Target sequence, an EthD domain-containing protein from Aspergillaceae: MPFKLLLFVSRLPHISPEAFKSQYEEHITLVKRLAGDTFPLLHKRTYLARTTVDIPPEGATSRNANTPATVLMGQQSDYDYDVIAEITFADQEGFAAFRQKVSAPDAPEAAAELHAHEAKFMDAEKFGIVVVGDVLETKR

Starting nanobody (VHH) sequence: QVQLVESGGGLVQAGGSLRLSCAASGFDFGYFSMAWYRQAPGKEREWVAAISEDKGSTKYADSVKGRFTISRDNAKNTVYLQMNSLKPEDTAVYYCYVWAGLSYWGQGTQVTVSA

Modelled complex:
Amino acid sequence: MPFKLLLFVSRLPHISPEAFKSQYEEHITLVKRLAGDTFPLLHKRTYLARTTVDIPPEGATSRNANTPATVLMGQQSDYDYDVIAEITFADQEGFAAFRQKVSAPDAPEAAAELHAHEAKFMDAEKFGIVVVGDVLETKR
Amino acid sequence: QVQLVESGGGLVQAGGSLRLSCAASGFDFGYFSMAWYRQAPGKEREWVAAISEDKGSTKYADSVKGRFTISRDNAKNTVYLQMNSLKPEDTAVYYCYVWAGLSYWGQGTQVTVSA
């Protein structure tokens, strides 16, 4: 039974959406190198569309006052994250193996390397992980 | 907010024992491997021990193998480091660590081993 996660990731306040995307894509390459064959079967990044504006839209948070998401319906504050990462493992054991590889590495350089990169662009106070239940699709 | 709070450090004579605790909150502890690192003055932070979320795998740095034991209590969201046969070389600030898509460190607890 597949084990899937959604990660909700936000940029640090002073980082542009474009710089964040560049850094996060680099970060996934770093994680893939460190994880080796324990890397997830799928790591899909879905970035919110953002524009630069002079006047904050209604409900904008301070971090995105001038970089609102393109919200067609709903509130700006519901879309403060920059990317949703969907991560798939074959099972929960695959997830455990991945984290053992990257969370408790044999070499101290791995943890330092991850932290140093993350600190440049990721907001640790605005980070979330949730387990995905069923994934159901209807195709045309 | 993820929080890791270490305790149990102190001053101990060589050959003695200490037990460190790390209380974790702000995440579902049972889904994540936990680790201990340490940093002696003027040195890089170095890995000490790690334990898988299901307790099925423990790993140790060569310098502590046989003397230190990592364990966890998932009901209490706590990871432990039992340190026996302590040496002056074990003197360091000890940090609890988790990687959950981002690195999180505790503030550290000082262990000082006197000759």

The site combines helices, strands and loops. It offers hydrophobic side chains, including target Phe98, Leu114, Met122 and Phe127, alongside the charged target Arg99 and Glu118. In the starting design, CDR1 and CDR2 meet the region around target Arg99, CDR3 covers the hydrophobic patch and target Glu118, and framework aromatics reach target Ala111 and His115.

All structures and binding outcomes here come from computation, not measurement. Numbering runs sequentially along each chain, without an antibody scheme, and residues belong to the binder unless marked as the target's. The template is the best design so far.

## Trial 1: Positions 32 and 102

What happens with isoleucine in place of both Phe32 and Leu102?

Result: The pair is expected to help and becomes the template. In CDR3, Ile102 keeps leucine's contacts with target Glu118, Met122, Ala124 and Phe127. In CDR1, Ile32 loses target Ile129 and only grazes target Arg99. New contacts elsewhere, including a hydrogen bond from Tyr37 to the backbone of target Ser103, may account for the gain.

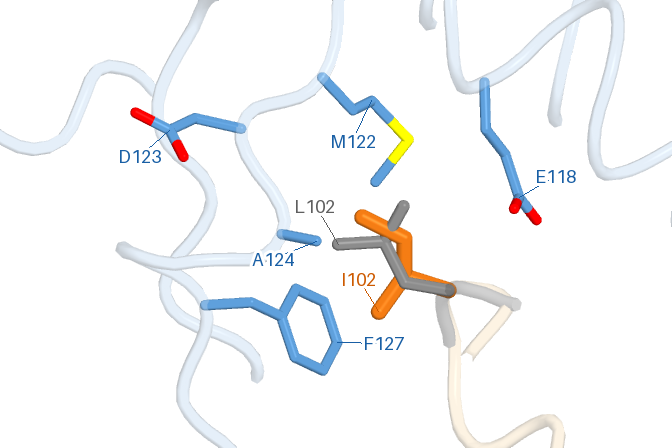
Isoleucine (orange) in place of Leu102 (gray), with target Glu118, Met122, Ala124 and Phe127 (blue). The close-ups each come from a single predicted structure, whose polar contacts are dashed; some don't hold up in repeat predictions, and the text doesn't count them.

## Trial 2: Positions 32, 33 and 52

What about phenylalanine in place of Ile32, aspartate in place of Ser33 and asparagine in place of Ser52?

Result: These mutations are predicted to be beneficial and are carried forward. Phe32 regains target Ile129. Where Ser33 rested against target Gln100, Asp33 forms a salt bridge with target Arg99 and hydrogen bonds to target Ser103 and the target Gln100 backbone. Position 52 stays peripheral. Charge pairing is a plausible contributor, though it is not tested alone.

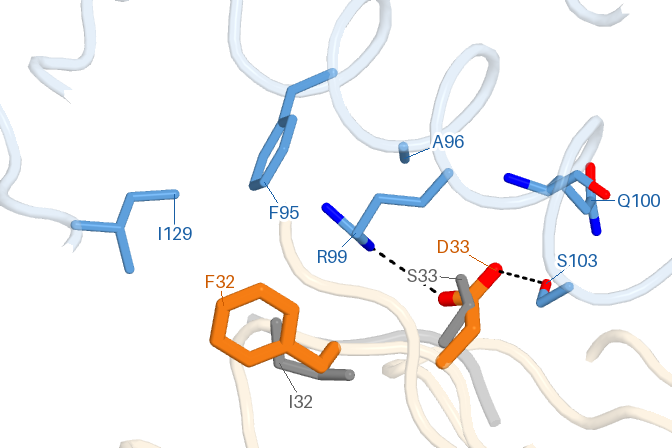
Aspartate in place of Ser33 and phenylalanine in place of Ile32, with target Arg99, Gln100, Ser103 and Ile129.

## Trial 3: Positions 55 and 102

How do histidine in place of Lys55 and methionine in place of Ile102 fare?

Result: They are expected to hurt, so the template stands. Neither residue at 55 holds a steady target contact. Met102 adds target Asp123 to isoleucine's contacts, but Gln1 loses its hydrogen bond to target Glu125 and Tyr37 leaves target His115. The longer, more flexible side chain may fit less well.

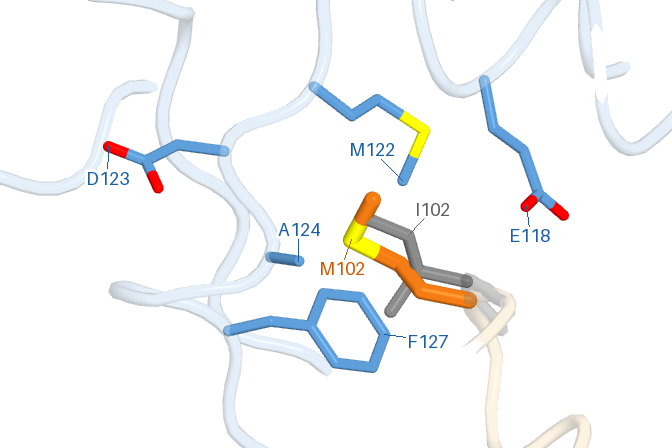
Methionine in place of Ile102, with target Met122, Asp123, Ala124 and Phe127.

## Trial 4: Positions 52 and 104

What follows from serine in place of Asn52 and phenylalanine in place of Tyr104?

Result: The pair is predicted to be deleterious and is dropped. Position 52 still only brushes target Gln100. Phe104 stays against target Ala124 but lacks the hydroxyl that bonded to its backbone, a likely source of the cost.

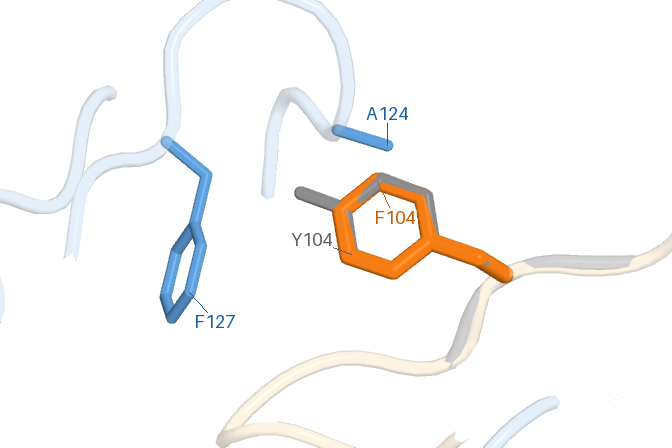
Phenylalanine in place of Tyr104, with target Ala124 and Phe127.

## Trial 5: Positions 101 and 103

What do tyrosine in place of Gly101 and tryptophan in place of Ser103 do?

Result: They are expected to hurt badly, and neither is kept. Tyr101 reaches hydrophobic residues that glycine cannot fully engage, including target Leu7, Phe95, Phe98 and Phe127. Trp103 keeps the backbone hydrogen bond to target Glu118 but loses the one from serine's hydroxyl. That loss, or crowding by two large rings, may outweigh the added packing.

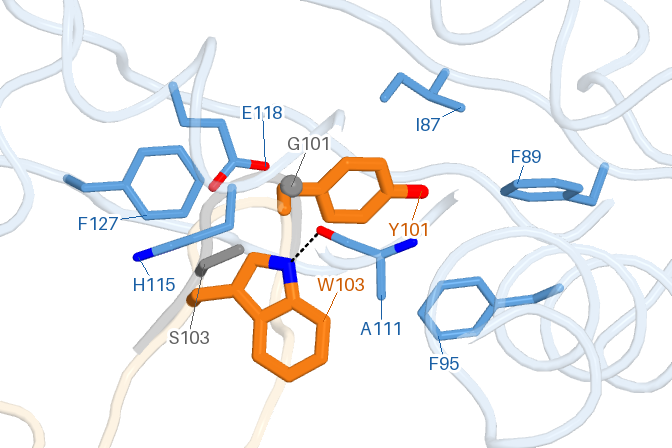
Tyrosine in place of Gly101 and tryptophan in place of Ser103, with target Phe95, His115, Glu118 and Phe127.

## Trial 6: Positions 35 and 101

What happens with threonine in place of Ala35 and leucine in place of Gly101?

Result: The predicted effect is neutral, leaving the template unchanged. Leu101 nestles against target Leu7, Phe95, Phe98, Phe127 and Ile129, while Thr35 loses alanine's faint contact with target Ser103. There appears to be room at 101, but losses elsewhere, such as Tyr37 against target His115, may offset filling it.

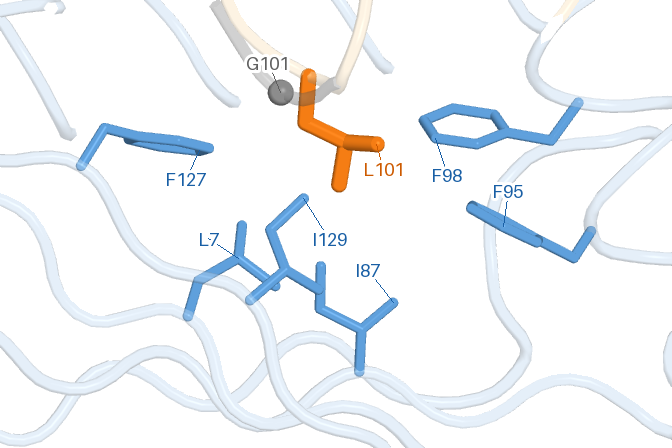
Leucine in place of Gly101, with target Leu7, Phe95, Phe98, Phe127 and Ile129.

## Trial 7: Positions 32 and 101

What about glycine in place of Phe32 and threonine in place of Gly101?

Result: Predicted to be strongly deleterious, the pair is discarded. The complex cannot be modelled reliably, so no new contacts explain this. Glycine removes the ring that met target Ile129 and may loosen CDR1, while threonine brings a hydroxyl toward largely nonpolar surroundings.

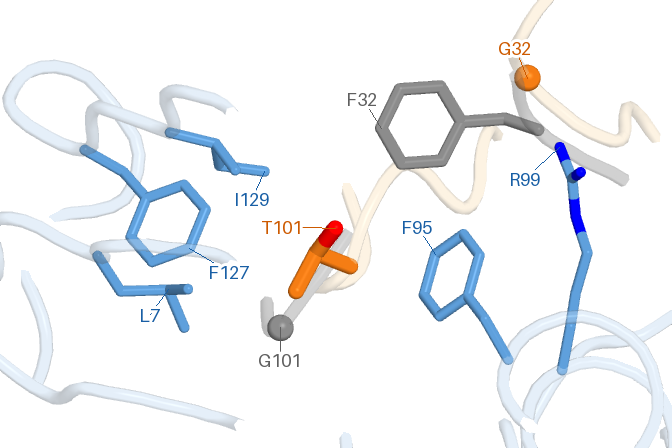
Threonine in place of Gly101 and glycine in place of Phe32, with target Leu7, Arg99, Phe127 and Ile129.

## Trial 8: Positions 52 and 100

How do serine in place of Asn52 and leucine in place of Ala100 fare?

Result: Together they are expected to help, and both enter the template. Ser52 has no steady target contact. Leu100, like alanine, only skims target Phe127 and Ile129, now also brushing target Leu7, and Tyr31 gains target Val131. Extra hydrophobic bulk may suit these strands, but the contacts explain little.

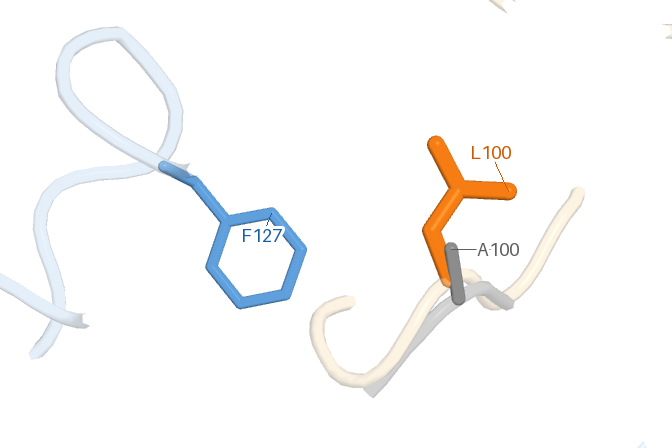
Leucine in place of Ala100, with target Phe127.

## Trial 9: Positions 31, 53 and 55

What follows from tryptophan in place of Tyr31, aspartate in place of Glu53 and glycine in place of Lys55?

Result: The set is predicted to be beneficial and becomes the template. Trp31 keeps target Phe3, Val131 and the backbone hydrogen bond to target Arg99, and adds target Gln92. The shorter Asp53 retains the salt bridge to target Arg99 and now also lies against it. Position 55 still has no steady partner. A snugger fit here may contribute, but no mutation can be singled out.

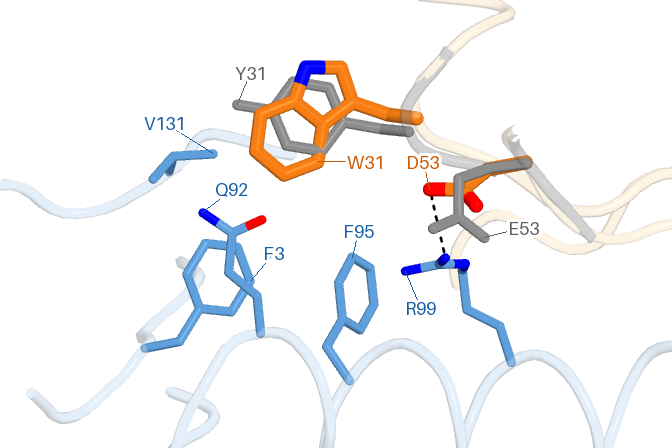
Tryptophan in place of Tyr31 and aspartate in place of Glu53, with target Phe3, Gln92, Arg99 and Val131.

## Trial 10: Positions 33, 100 and 102

What do serine in place of Asp33, isoleucine in place of Leu100 and threonine in place of Ile102 do?

Result: They are expected to hurt and are set aside. Ser33 gives up the salt bridge to target Arg99, although new hydrogen bonds link Ser33 to target Gln100, the Ile100 backbone to target Arg99, and Thr102 to target Glu118. These may not repay the lost charge pair and a more polar side chain against target Met122 and Phe127.

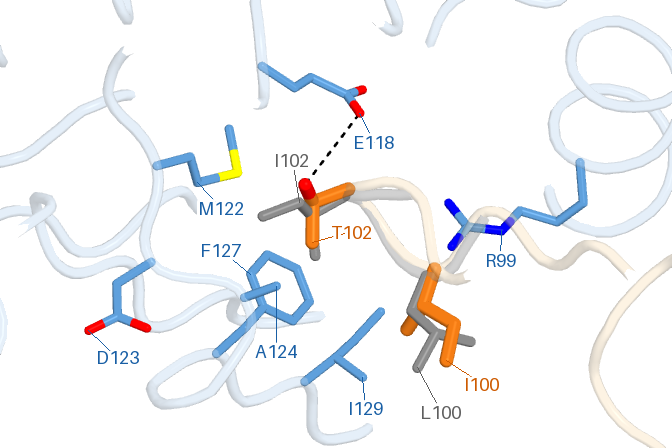
Threonine in place of Ile102 and isoleucine in place of Leu100, with target Arg99, Glu118, Met122 and Phe127.

## Trial 11: Positions 53 and 97

What happens with glutamate in place of Asp53 and isoleucine in place of Tyr97?

Result: A strongly deleterious effect is predicted, and the template stays. Glu53 keeps the salt bridge to target Arg99 but not the packing. Ile97 loses both tyrosine's hydrogen bond and its packing with target His115, which Tyr37 also leaves. Uncovering that histidine may be the larger cost.

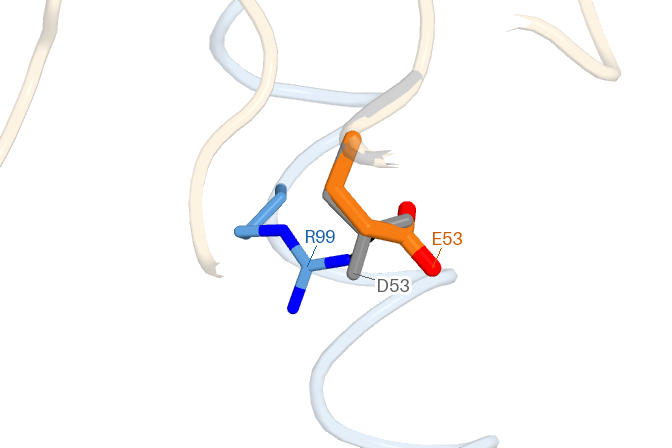
Glutamate in place of Asp53, with target Arg99.

## Trial 12: Positions 59 and 103

What about asparagine in place of Lys59 and lysine in place of Ser103?

Result: This pair is expected to hurt severely and is not kept. In the template, Lys59 lies along target Gln100 and Ala104, and Ser103 hydrogen bonds to target Glu118. Lysine might seem a natural partner for that glutamate, but no dependable bound arrangement emerges, leaving the cause uncertain.

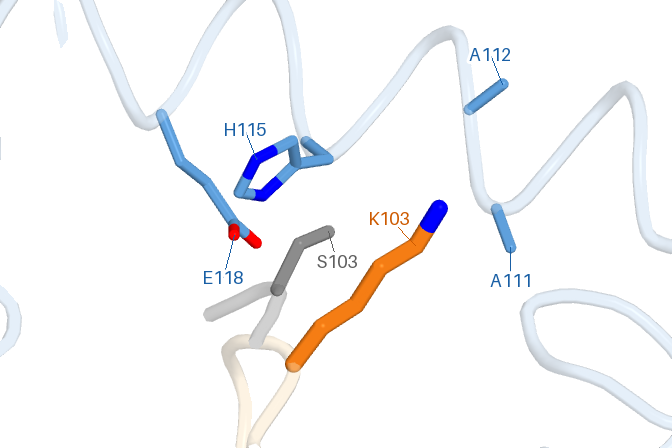
Lysine in place of Ser103, with target Ala111, Ala112, His115 and Glu118.

## Trial 13: Positions 53 and 97

How do phenylalanine in place of Asp53 and glutamate in place of Tyr97 fare?

Result: They are predicted to be deleterious, so both are dropped. Phe53 trades the salt bridge with target Arg99 for contact with target Ala96. Glu97 scarcely reaches target His115, though a new hydrogen bond from Tyr37 to that histidine may soften the loss of Tyr97.

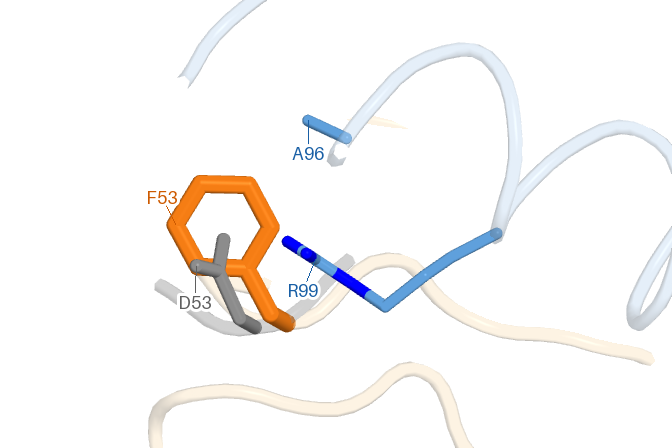
Phenylalanine in place of Asp53, with target Ala96 and Arg99.

## Trial 14: Positions 100 and 103

What follows from methionine in place of Leu100 and glutamate in place of Ser103?

Result: The mutations are expected to hurt greatly, and the template holds. The modelled complex is too uncertain to read contacts from. Leu100 touched the target only lightly, whereas Ser103 bonded to target Glu118, so repulsion between two glutamates is one possible explanation.

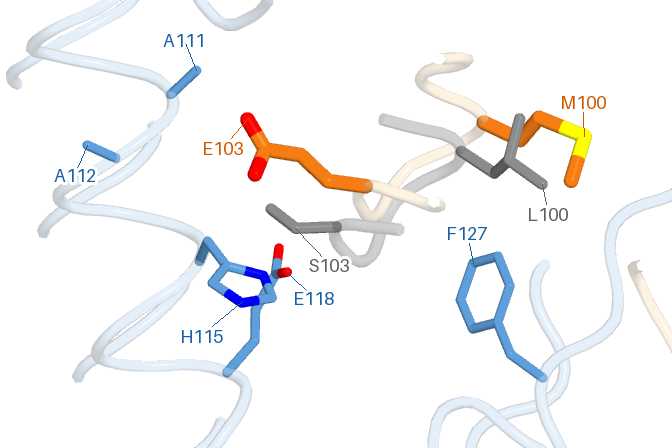
Glutamate in place of Ser103 and methionine in place of Leu100, with target His115, Glu118 and Phe127.

## Trial 15: Positions 32, 57 and 59

What do proline in place of Phe32 and glutamate in place of both Ser57 and Lys59 do?

Result: The set is predicted to be highly deleterious and is discarded. Pro32 loses target Ile129, Glu57 loses serine's hydrogen bond to target Gln100, and Glu59 keeps target Ala104 but leaves target Gln100. Proline may also distort CDR1, compounding the losses in CDR2.

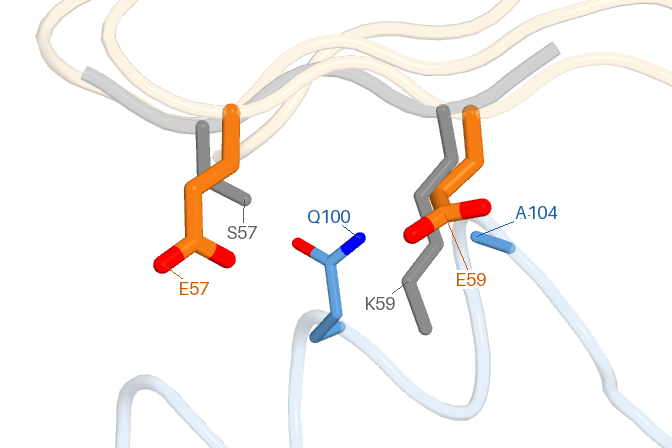
Glutamate in place of both Lys59 and Ser57, with target Gln100 and Ala104.

## Trial 16: Positions 31 and 102

What happens with tyrosine in place of Trp31 and leucine in place of Ile102?

Result: The pair is predicted to be neutral, and the template is retained. Tyr31 gives up only target Gln92, and Leu102 meets the same residues as isoleucine. Both positions seem to accept either side chain, unless opposing effects cancel.

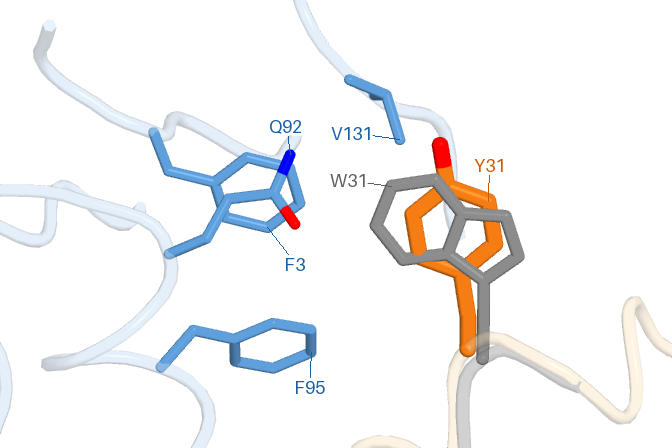
Tyrosine in place of Trp31, with target Phe3, Gln92, Phe95 and Val131.

## What the predictions favor

The best design comes from trial 9 and is predicted to bind far better than the start. It differs by Trp31, Asp33, Asp53, Gly55, Leu100 and Ile102.

Final sequence: QVQLVESGGGLVQAGGSLRLSCAASGFDFGWFDMAWYRQAPGKEREWVAAISDDGGSTKYADSVKGRFTISRDNAKNTVYLQMNSLKPEDTAVYYCYVWLGISYWGQGTQVTVSA

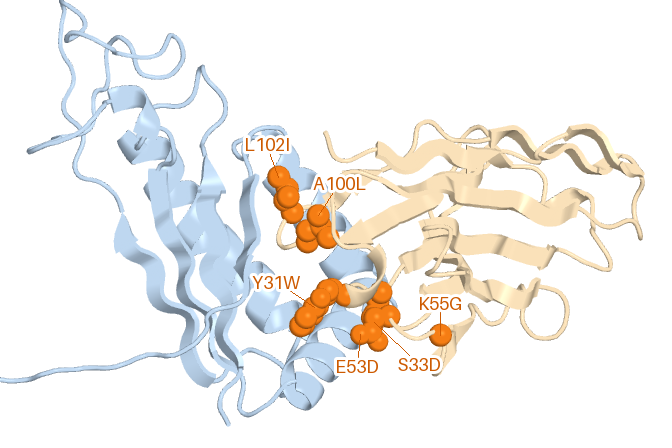
The final complex, with the target pale blue, the binder pale orange and side chains that differ from the start as orange spheres.

Because mutations came in groups, preferences at single positions are inferences. Around target Arg99, the predictions favor aspartates at 33 and 53 and aromatics at 31 and probably 32, with Ser57 and Lys59 kept beside target Gln100. In CDR3, they favor Tyr97 against target His115, leucine at 100, isoleucine or leucine at 102, the small Ser103 bonding to target Glu118, and the Tyr104 hydroxyl at the backbone of target Ala124. Trp99, never varied, sits against target Val31, Phe98, Val102 and Leu114, with the framework's Tyr37, Trp47 and Trp105 extending the interface.

The predictions argue against bulky or charged residues at 103, glycine or proline at 32, replacing Tyr97, and removing either acid near target Arg99. Enlarging Gly101 brings no predicted gain in the combinations tried, even when it adds hydrophobic contacts.